Researcher: The target is the plasmid replication protein RepC from Rhizobium, perhaps only one domain of it. The site poses a mixed problem. M58, L59, L86, A89 and P95 make a greasy surface that wants to be covered, but D35 puts a negative charge at one edge, and the loop carrying N90 and N93 offers polar groups. A binder has to satisfy all three.
Target sequence: MSPGVKPSKPDKPKVEPLKAFSIGVMLKACQQLADYGPGGAVGSWRDLMSAAVVVRSMLGISPSAYQDACEVMGPENAAVAVGCILERANLINSPGVYLRDLTRRAERDQFSLGPVIMALLRNNGGRLLQVV

Modeller: The starting binder is a nanobody, numbered straight along its chain. In CDR1, L32 packs against A89 and N90. In CDR2, F54 covers L59, A89 and P95, while L52 and I57 sit on M58. In CDR3, L102 nestles among M58, L59 and L86 and its backbone hydrogen-bonds to Y36, and R103 forms a salt bridge with D35. All of this, like every effect on binding discussed here, comes from structure prediction, not from a laboratory test.
Starting binder, the first template: QVQLVETGGGLVQAGGSLRLSCAASGSTFIILAMGWFRQAPGKEREFVATILRFGGITYYADSVKGRFTISRDNGKNMVYLQMHSLKPEDTAIYYCAASLRLRPGRTSDYDYWGQGTQVTVSS

Predicted structure:
């Protein structure tokens, strides 16, 4: 698993790619996450990160797995990753293991959330596709 | 797609115990939460308890907290409601429900419903 940022982790370019997507686009991709924001809505990146902490717990993802993700890919990206896992939760056997694997791949520059977000946006009107 | 069948209802004296079972079949891998609701004569269906697919996380209505326990048998798609210290006001038809979302408490968030099983608690 991600080394938990042995304090000398030198590279954080993974934090910046998500700034190309607006909060509205993120919520269109991660539709279920909004229900867990303050007051039942998400209107800001802070709200999205708050919602992700709640959802992380409901998915059984350990605090350490989430902290590692935040350190490797940044808190905004980690929150979006949790939202993506939530959208695909019926296809994922162990969300904690899944997040740790995403974190490991992100450390090696072998993972980007962009393609995942685009795939979710393509499916945004078709919740029927979640059955497959 | 998903079928739910409840068993275990019946007549029991106040203070007694009863265990309800719910068997899920079909495309059960899509289920993210399973729960129990109940409906007494002349009242709206109300939330009783739910268990999320991950982490063993459970939620209970205040009226049953401490007396009822929801649990799940991993790998068999069985959900149980163990009821202790039963009261006449617990008399209702109990419904098993399954949700495709991680939303524990609202009837409208549940996509699949069983036929219900009658629980009658005599004073």
């Amino acid at each position: 698993m991600s080394p938990g940022v042995k304090p000398s982790k030198p590279d954080k370019p993974k934090v910046e790619p998500l700034k190309a997507f607006s909060i509205g686009v993120m919520l269109k991709a991660c539709q279920q996450l909004a229900d867990y924001g303050p007051g039942g809505a998400v209107g800001s990146w802070r709200d999205l990160m708050s919602a992700a902490v709640v959802v992380r717990s409901m998915l059984g993802i350990s605090p350490s797995a989430y902290q590692d993700a935040c350190e490797v890919m940044g808190p905004e990206n980690a929150a979006v990753a949790v939202g993506c896992i939530l959208e695909r939760a019926n296809l994922i056997n162990s969300p904690g293991v899944y997040l740790r694997d995403l974190t490991r791949r992100a450390e090696r520059d072998q993972f980007s959330l962009g393609p995942v977000i685009m795939a979710l946006l393509r499916n945004n009107g078709g919740r029927l596709l979640q059955v497959v | 797609q998903v079928q739910l069948v409840e068993t275990g209802g019946g007549l029991v004296q106040a203070g007694g115990s009863l265990r309800l079972s719910c068997a899920a079949s079909g495309s059960t891998f899509i289920i993210l939460a399973m729960g129990w609701f109940r409906q007494a004569p002349g009242k709206e269906r109300e939330f009783v308890a739910t268990i999320l697919r991950f982490g063993g996380i459970t939620y209970y209505a205040d009226s049953v907290k401490g007396r009822f326990t929801i649990s799940r048998d991993n790998g068999k798609n069985m959900v149980y409601l163990q009821m202790h210290s039963l009261k006449p006001e617990d008399t209702a038809i109990y419904y098993c429900a399954a949700s495709l979302r991680l939303r524990p408490g609202r009837t409208s968030d549940y996509d699949y419903w069983g036929q219900g099983t009658q629980v009658t608690v005599s004073s």

Researcher: Take F to Y at position 54 with R to M at position 101. F54 covers L59, A89 and P95; R101, in CDR3, only grazes Q32 of the target. How does binding shift, if at all?

Modeller: It is predicted to shift downward, so the template stays. Neither new side chain gets a reliable position, so there are no new contacts to read. Tyrosine's hydroxyl may sit poorly on such a greasy patch, though the swaps came as a pair.

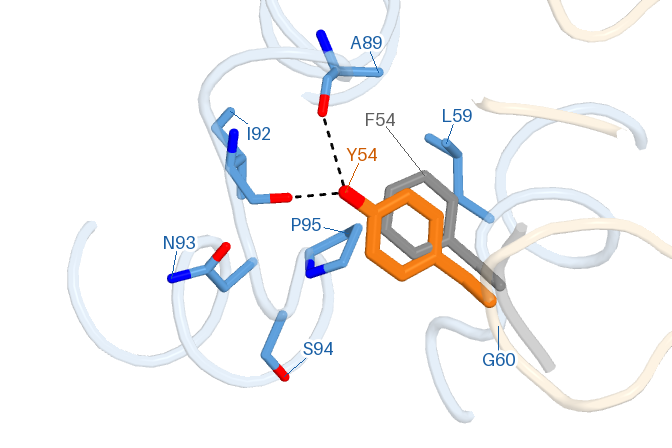
F to Y at position 54 of the binder, near target residues L59, A89 and P95, with the old side chain gray, the new one orange and the target blue. Each close-up shows one of several predicted models, with close polar atoms joined by dashes; the text goes by what most predictions agree on, which may be fewer bonds.

Researcher: Keep that Y at position 54, but pair it with L to I at position 32, the CDR1 residue on A89 and N90. Does this mutant engage the target more strongly?

Modeller: No, less strongly, by prediction. The template is unchanged. The model leaves both side chains unsettled. The tyrosine hydroxyl is again a possible cause, and the share owed to isoleucine can't be separated.

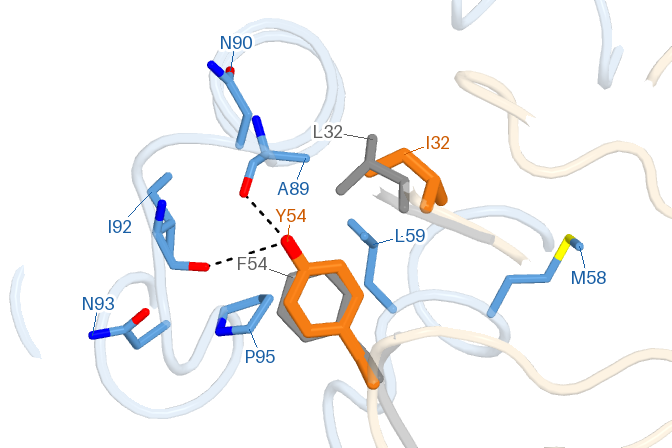
F to Y at position 54 and L to I at position 32, with target residues L59, A89, N90 and P95.

Researcher: Now CDR3: L to D at position 102 and R to I at position 103. That touches both the leucine among M58, L59 and L86 and the arginine paired with D35. What is the expected affinity change?

Modeller: A decrease, so the template holds. The new contacts can't be assigned. The likely reason is charge: one swap puts an acid among greasy residues, and the other removes the positive partner of D35.

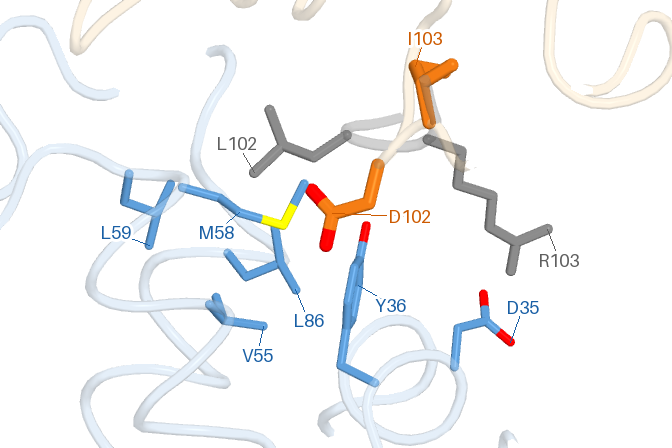
L to D at position 102 and R to I at position 103, laid onto the earlier pose, with target residues D35, M58, L59 and L86.

Researcher: What about R to W at position 103, giving up the salt bridge to D35, with R to Y at position 101, which grazes Q32? Is binding impaired?

Modeller: Yes, the prediction is that it's impaired, and we keep the template. Neither aromatic ring is placed with any certainty. Tryptophan is large but carries no positive charge to answer D35, which probably matters.

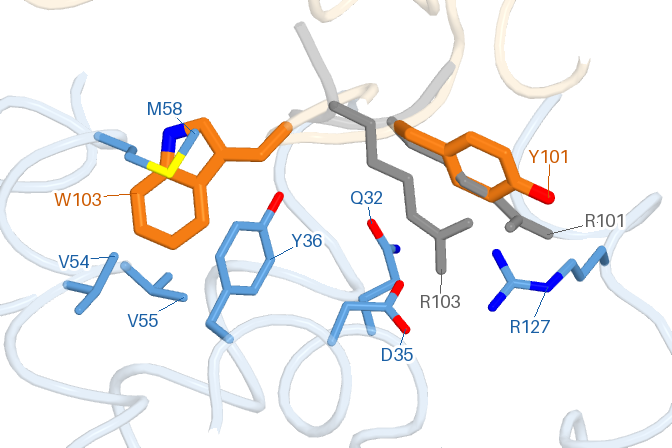
R to W at position 103 and R to Y at position 101, laid onto the earlier pose, with target residues Q32, D35 and Y36.

Researcher: Try F to M at position 54, over L59, A89 and P95, and L to F at position 102, among M58, L59 and L86. Would that hurt how the binder sticks?

Modeller: Yes, it's predicted to hurt. The template stands. No dependable contacts come out for either residue. Both swaps stay hydrophobic, so greasiness alone doesn't explain the loss; phenylalanine may be too bulky for leucine's place at 102.

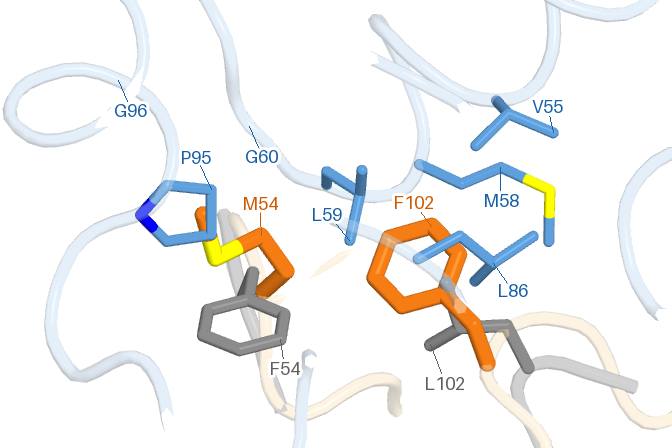
F to M at position 54 and L to F at position 102, laid onto the earlier pose, with target residues M58, L59, L86 and P95.

Researcher: Suppose F at position 102 comes instead with L to G at position 32, which removes the side chain resting on A89 and N90. How does binding shift?

Modeller: Downward again, as modelled, and the template is kept. The new arrangement is too uncertain to describe. Glycine has no side chain with which to cover A89, a plausible part of the loss.

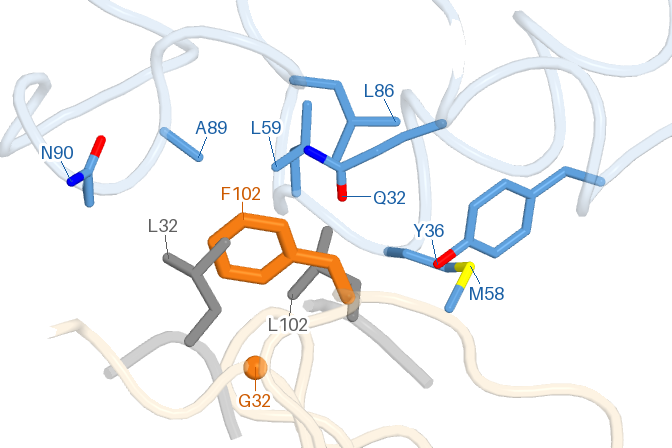
L to F at position 102 and L to G at position 32, with target residues M58, L59, L86, A89 and N90.

Researcher: And F at position 102 with P to V at position 104? That proline makes only a slight contact with M58. Will the mutant hold the target more strongly?

Modeller: No, the prediction is weaker binding, and the template remains. Neither residue's contacts are resolved. Bulk at 102 could again be the trouble, but valine's effect is hidden inside the pair.

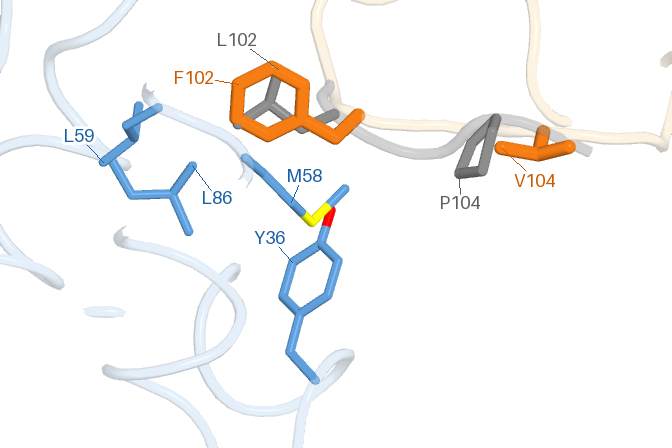
L to F at position 102 and P to V at position 104, with target residues Y36, M58, L59 and L86.

Researcher: Next, polar swaps: L to Q at position 32, against A89 and N90, and F to E at position 54, against L59, A89 and P95. What affinity change is expected?

Modeller: A decrease, so the template doesn't move. The model can't fix either side chain in place. Both swaps trade a greasy group for a polar one, and glutamate adds a charge, which suits this surface badly.

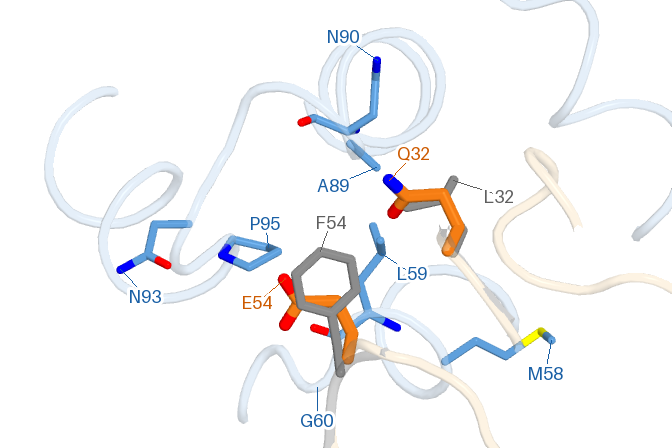
F to E at position 54 and L to Q at position 32, laid onto the earlier pose, with target residues L59, A89, N90 and P95.

Researcher: Position 54 also sits near N93. Does F to N there, with L to M at position 52, the CDR2 leucine on M58, impair binding?

Modeller: Yes, it's computed to be impaired, and the template carries on. Nothing firm can be said about new contacts. Asparagine is small and polar, so it probably covers L59 and P95 poorly.

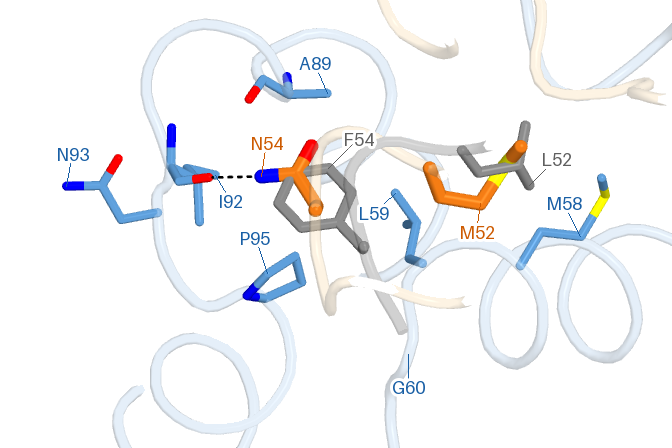
F to N at position 54 and L to M at position 52, with target residues M58, L59, A89 and P95.

Researcher: Would trimming hurt? I mean L to A at position 52, on M58, with I to V at position 30, a CDR1 residue that just brushes N90.

Modeller: Yes, the model expects it to hurt, so the template stays put. The trimmed side chains have no trustworthy placement. Alanine offers M58 much less surface than leucine, which may be the cause.

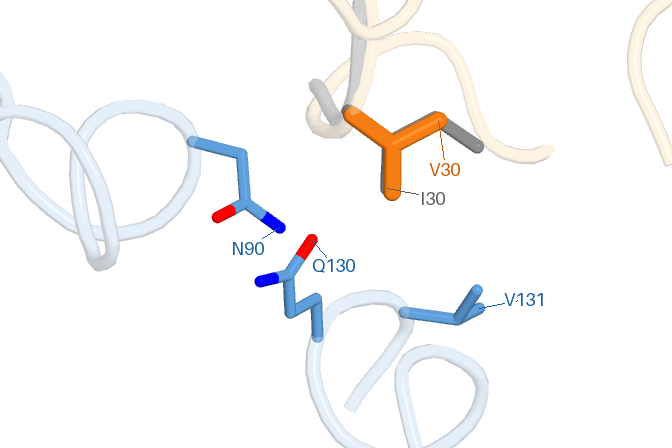
I to V at position 30, laid onto the earlier pose, with target residues N90, Q130 and V131.

Researcher: Take R to D at position 103, facing D35, and F to H at position 29, which has a light contact with N90. How does binding shift?

Modeller: Downward, by prediction; the template survives. The new contacts are unclear, but an acid now faces D35 where a base stood, and like charges repel. Histidine's part is unknown.

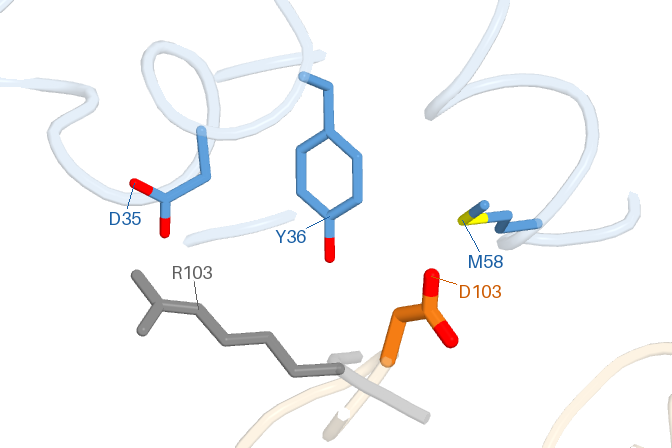
R to D at position 103, with target residues D35, Y36 and M58.

Researcher: L52 and I57 both rest on M58. With L to V at position 52 and I to M at position 57, does the binder engage more strongly?

Modeller: No, less strongly, as predicted. The template is retained. Neither side chain is located reliably. Valine is smaller than leucine and may reach M58 less well, but the methionine could equally be at fault.

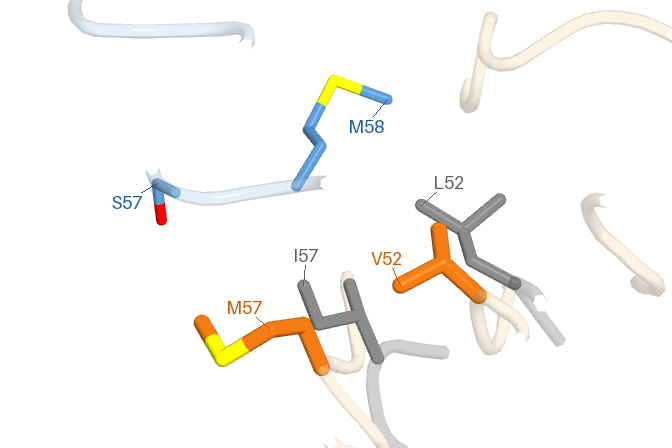
L to V at position 52 and I to M at position 57, with target residues S57 and M58.

Researcher: Now two CDR2 residues with little contact: R to K at position 53, near N90 and I92, and G to A at position 55, near G60. What is the expected affinity change?

Modeller: An increase, so this mutant becomes the template. K53 has no steady contact, while A55 now packs on M58. The added methyl probably gives M58 a little more greasy cover, though the swaps weren't separated.

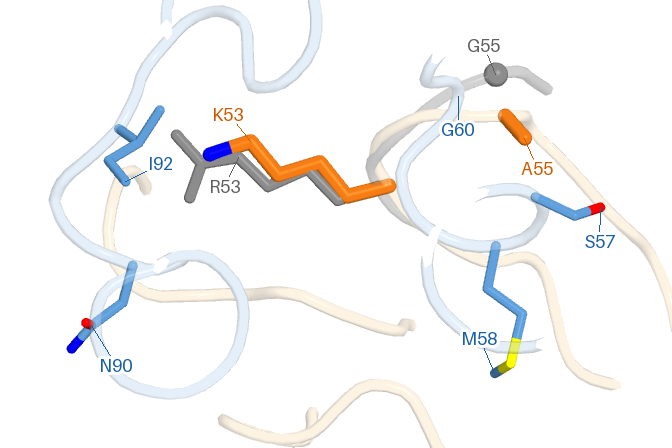
R to K at position 53 and G to A at position 55, with target residues M58, G60, N90 and I92.

Researcher: On that new template, F to L at position 54 shrinks the group over L59, A89 and P95. P to V at position 104 comes with it, at a spot with no steady contact. Is binding impaired?

Modeller: Not at all; it's predicted to be enhanced, and this mutant takes over as the template. L54 keeps L59 and P95 but loses A89, V104 touches nothing steadily, and I57 loses M58. Meanwhile F29 packs on N90, and I30 packs on L91 and pairs backbone to backbone with N90. Those CDR1 gains may outweigh the losses, but the contacts don't show which swap brings them.

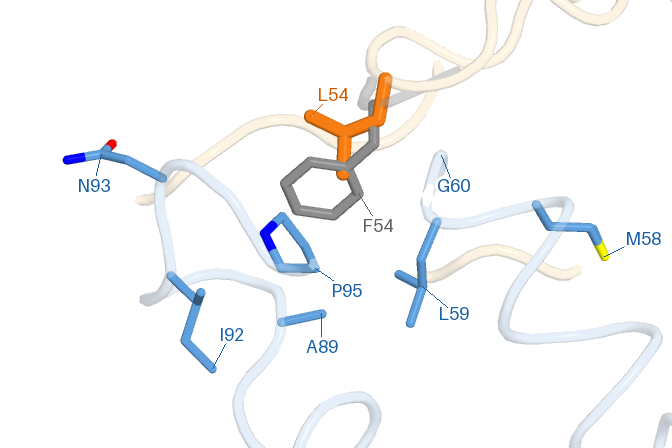
F to L at position 54, with target residues L59, A89, N93 and P95.

Researcher: Then L to F at position 54, restoring the ring over L59 and P95, with R to G at position 101, which still only grazes Q32. Would that hurt?

Modeller: No, it should help, and by a large margin in the prediction, so it becomes the template. F54 packs on L59, N93 and P95, and G101 makes no steady contact. The backbones of I30 and L100 each gain a hydrogen bond to N90. The larger ring probably covers more surface, but glycine's share can't be told apart.

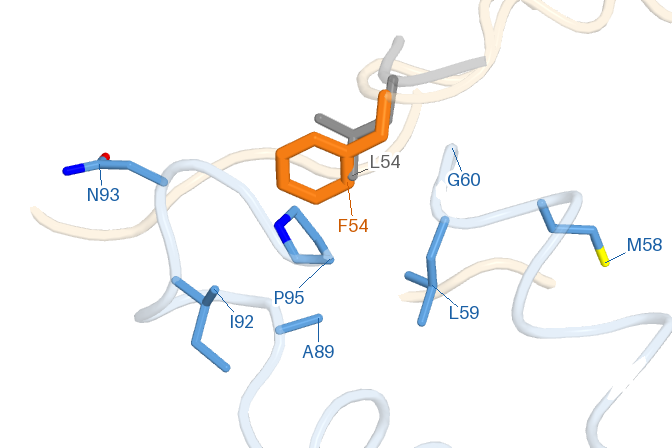
L to F at position 54, with target residues L59, A89, N93 and P95.

Researcher: So which design is best overall?

Modeller: That one, predicted to be far better than the starting binder. It differs by K53, A55, G101 and V104; position 54 is back to phenylalanine.
Best design: QVQLVETGGGLVQAGGSLRLSCAASGSTFIILAMGWFRQAPGKEREFVATILKFAGITYYADSVKGRFTISRDNGKNMVYLQMHSLKPEDTAIYYCAASLGLRVGRTSDYDYWGQGTQVTVSS

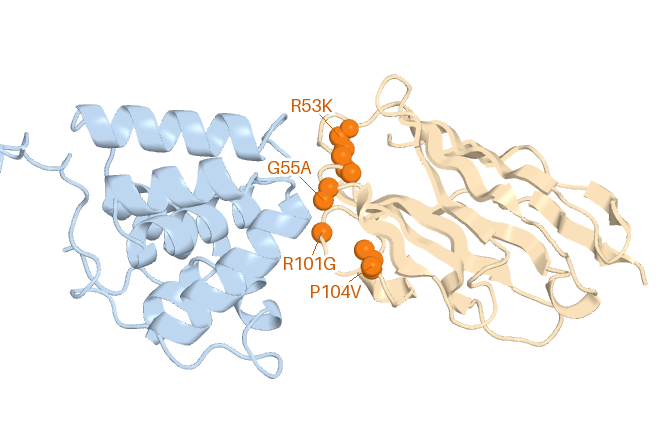
The whole complex, with the target pale blue, the binder pale orange and the side chains that differ from the start as orange spheres.

Researcher: What does this target want from a binder?

Modeller: The predictions favor greasy side chains over the greasy center. L52, A55 and I57 cover M58, L102 fits among M58, L59 and L86, and L32 rests on A89. Every replacement tried at 32, 52, 57 or 102 came out worse, though always in a pair.

Researcher: And position 54?

Modeller: Phenylalanine suits it in the best design, over L59, N93 and P95. Leucine was tolerated alongside V104, while the mutants with Y, M, E or N there all fell. At the edge, keep R103 for D35: losing its positive charge went with weaker predicted binding every time, again in pairs. Along the loop, let CDR1 and L100 meet N90 through their backbones.

Researcher: What should be avoided?

Modeller: Acids facing D35, polar or charged groups on the greasy patch, and extra bulk at 102. Residues with little contact still deserve attention: the changes at 53, 55, 101 and 104 all arrived in improving pairs, but which of them matter, and why, remains open.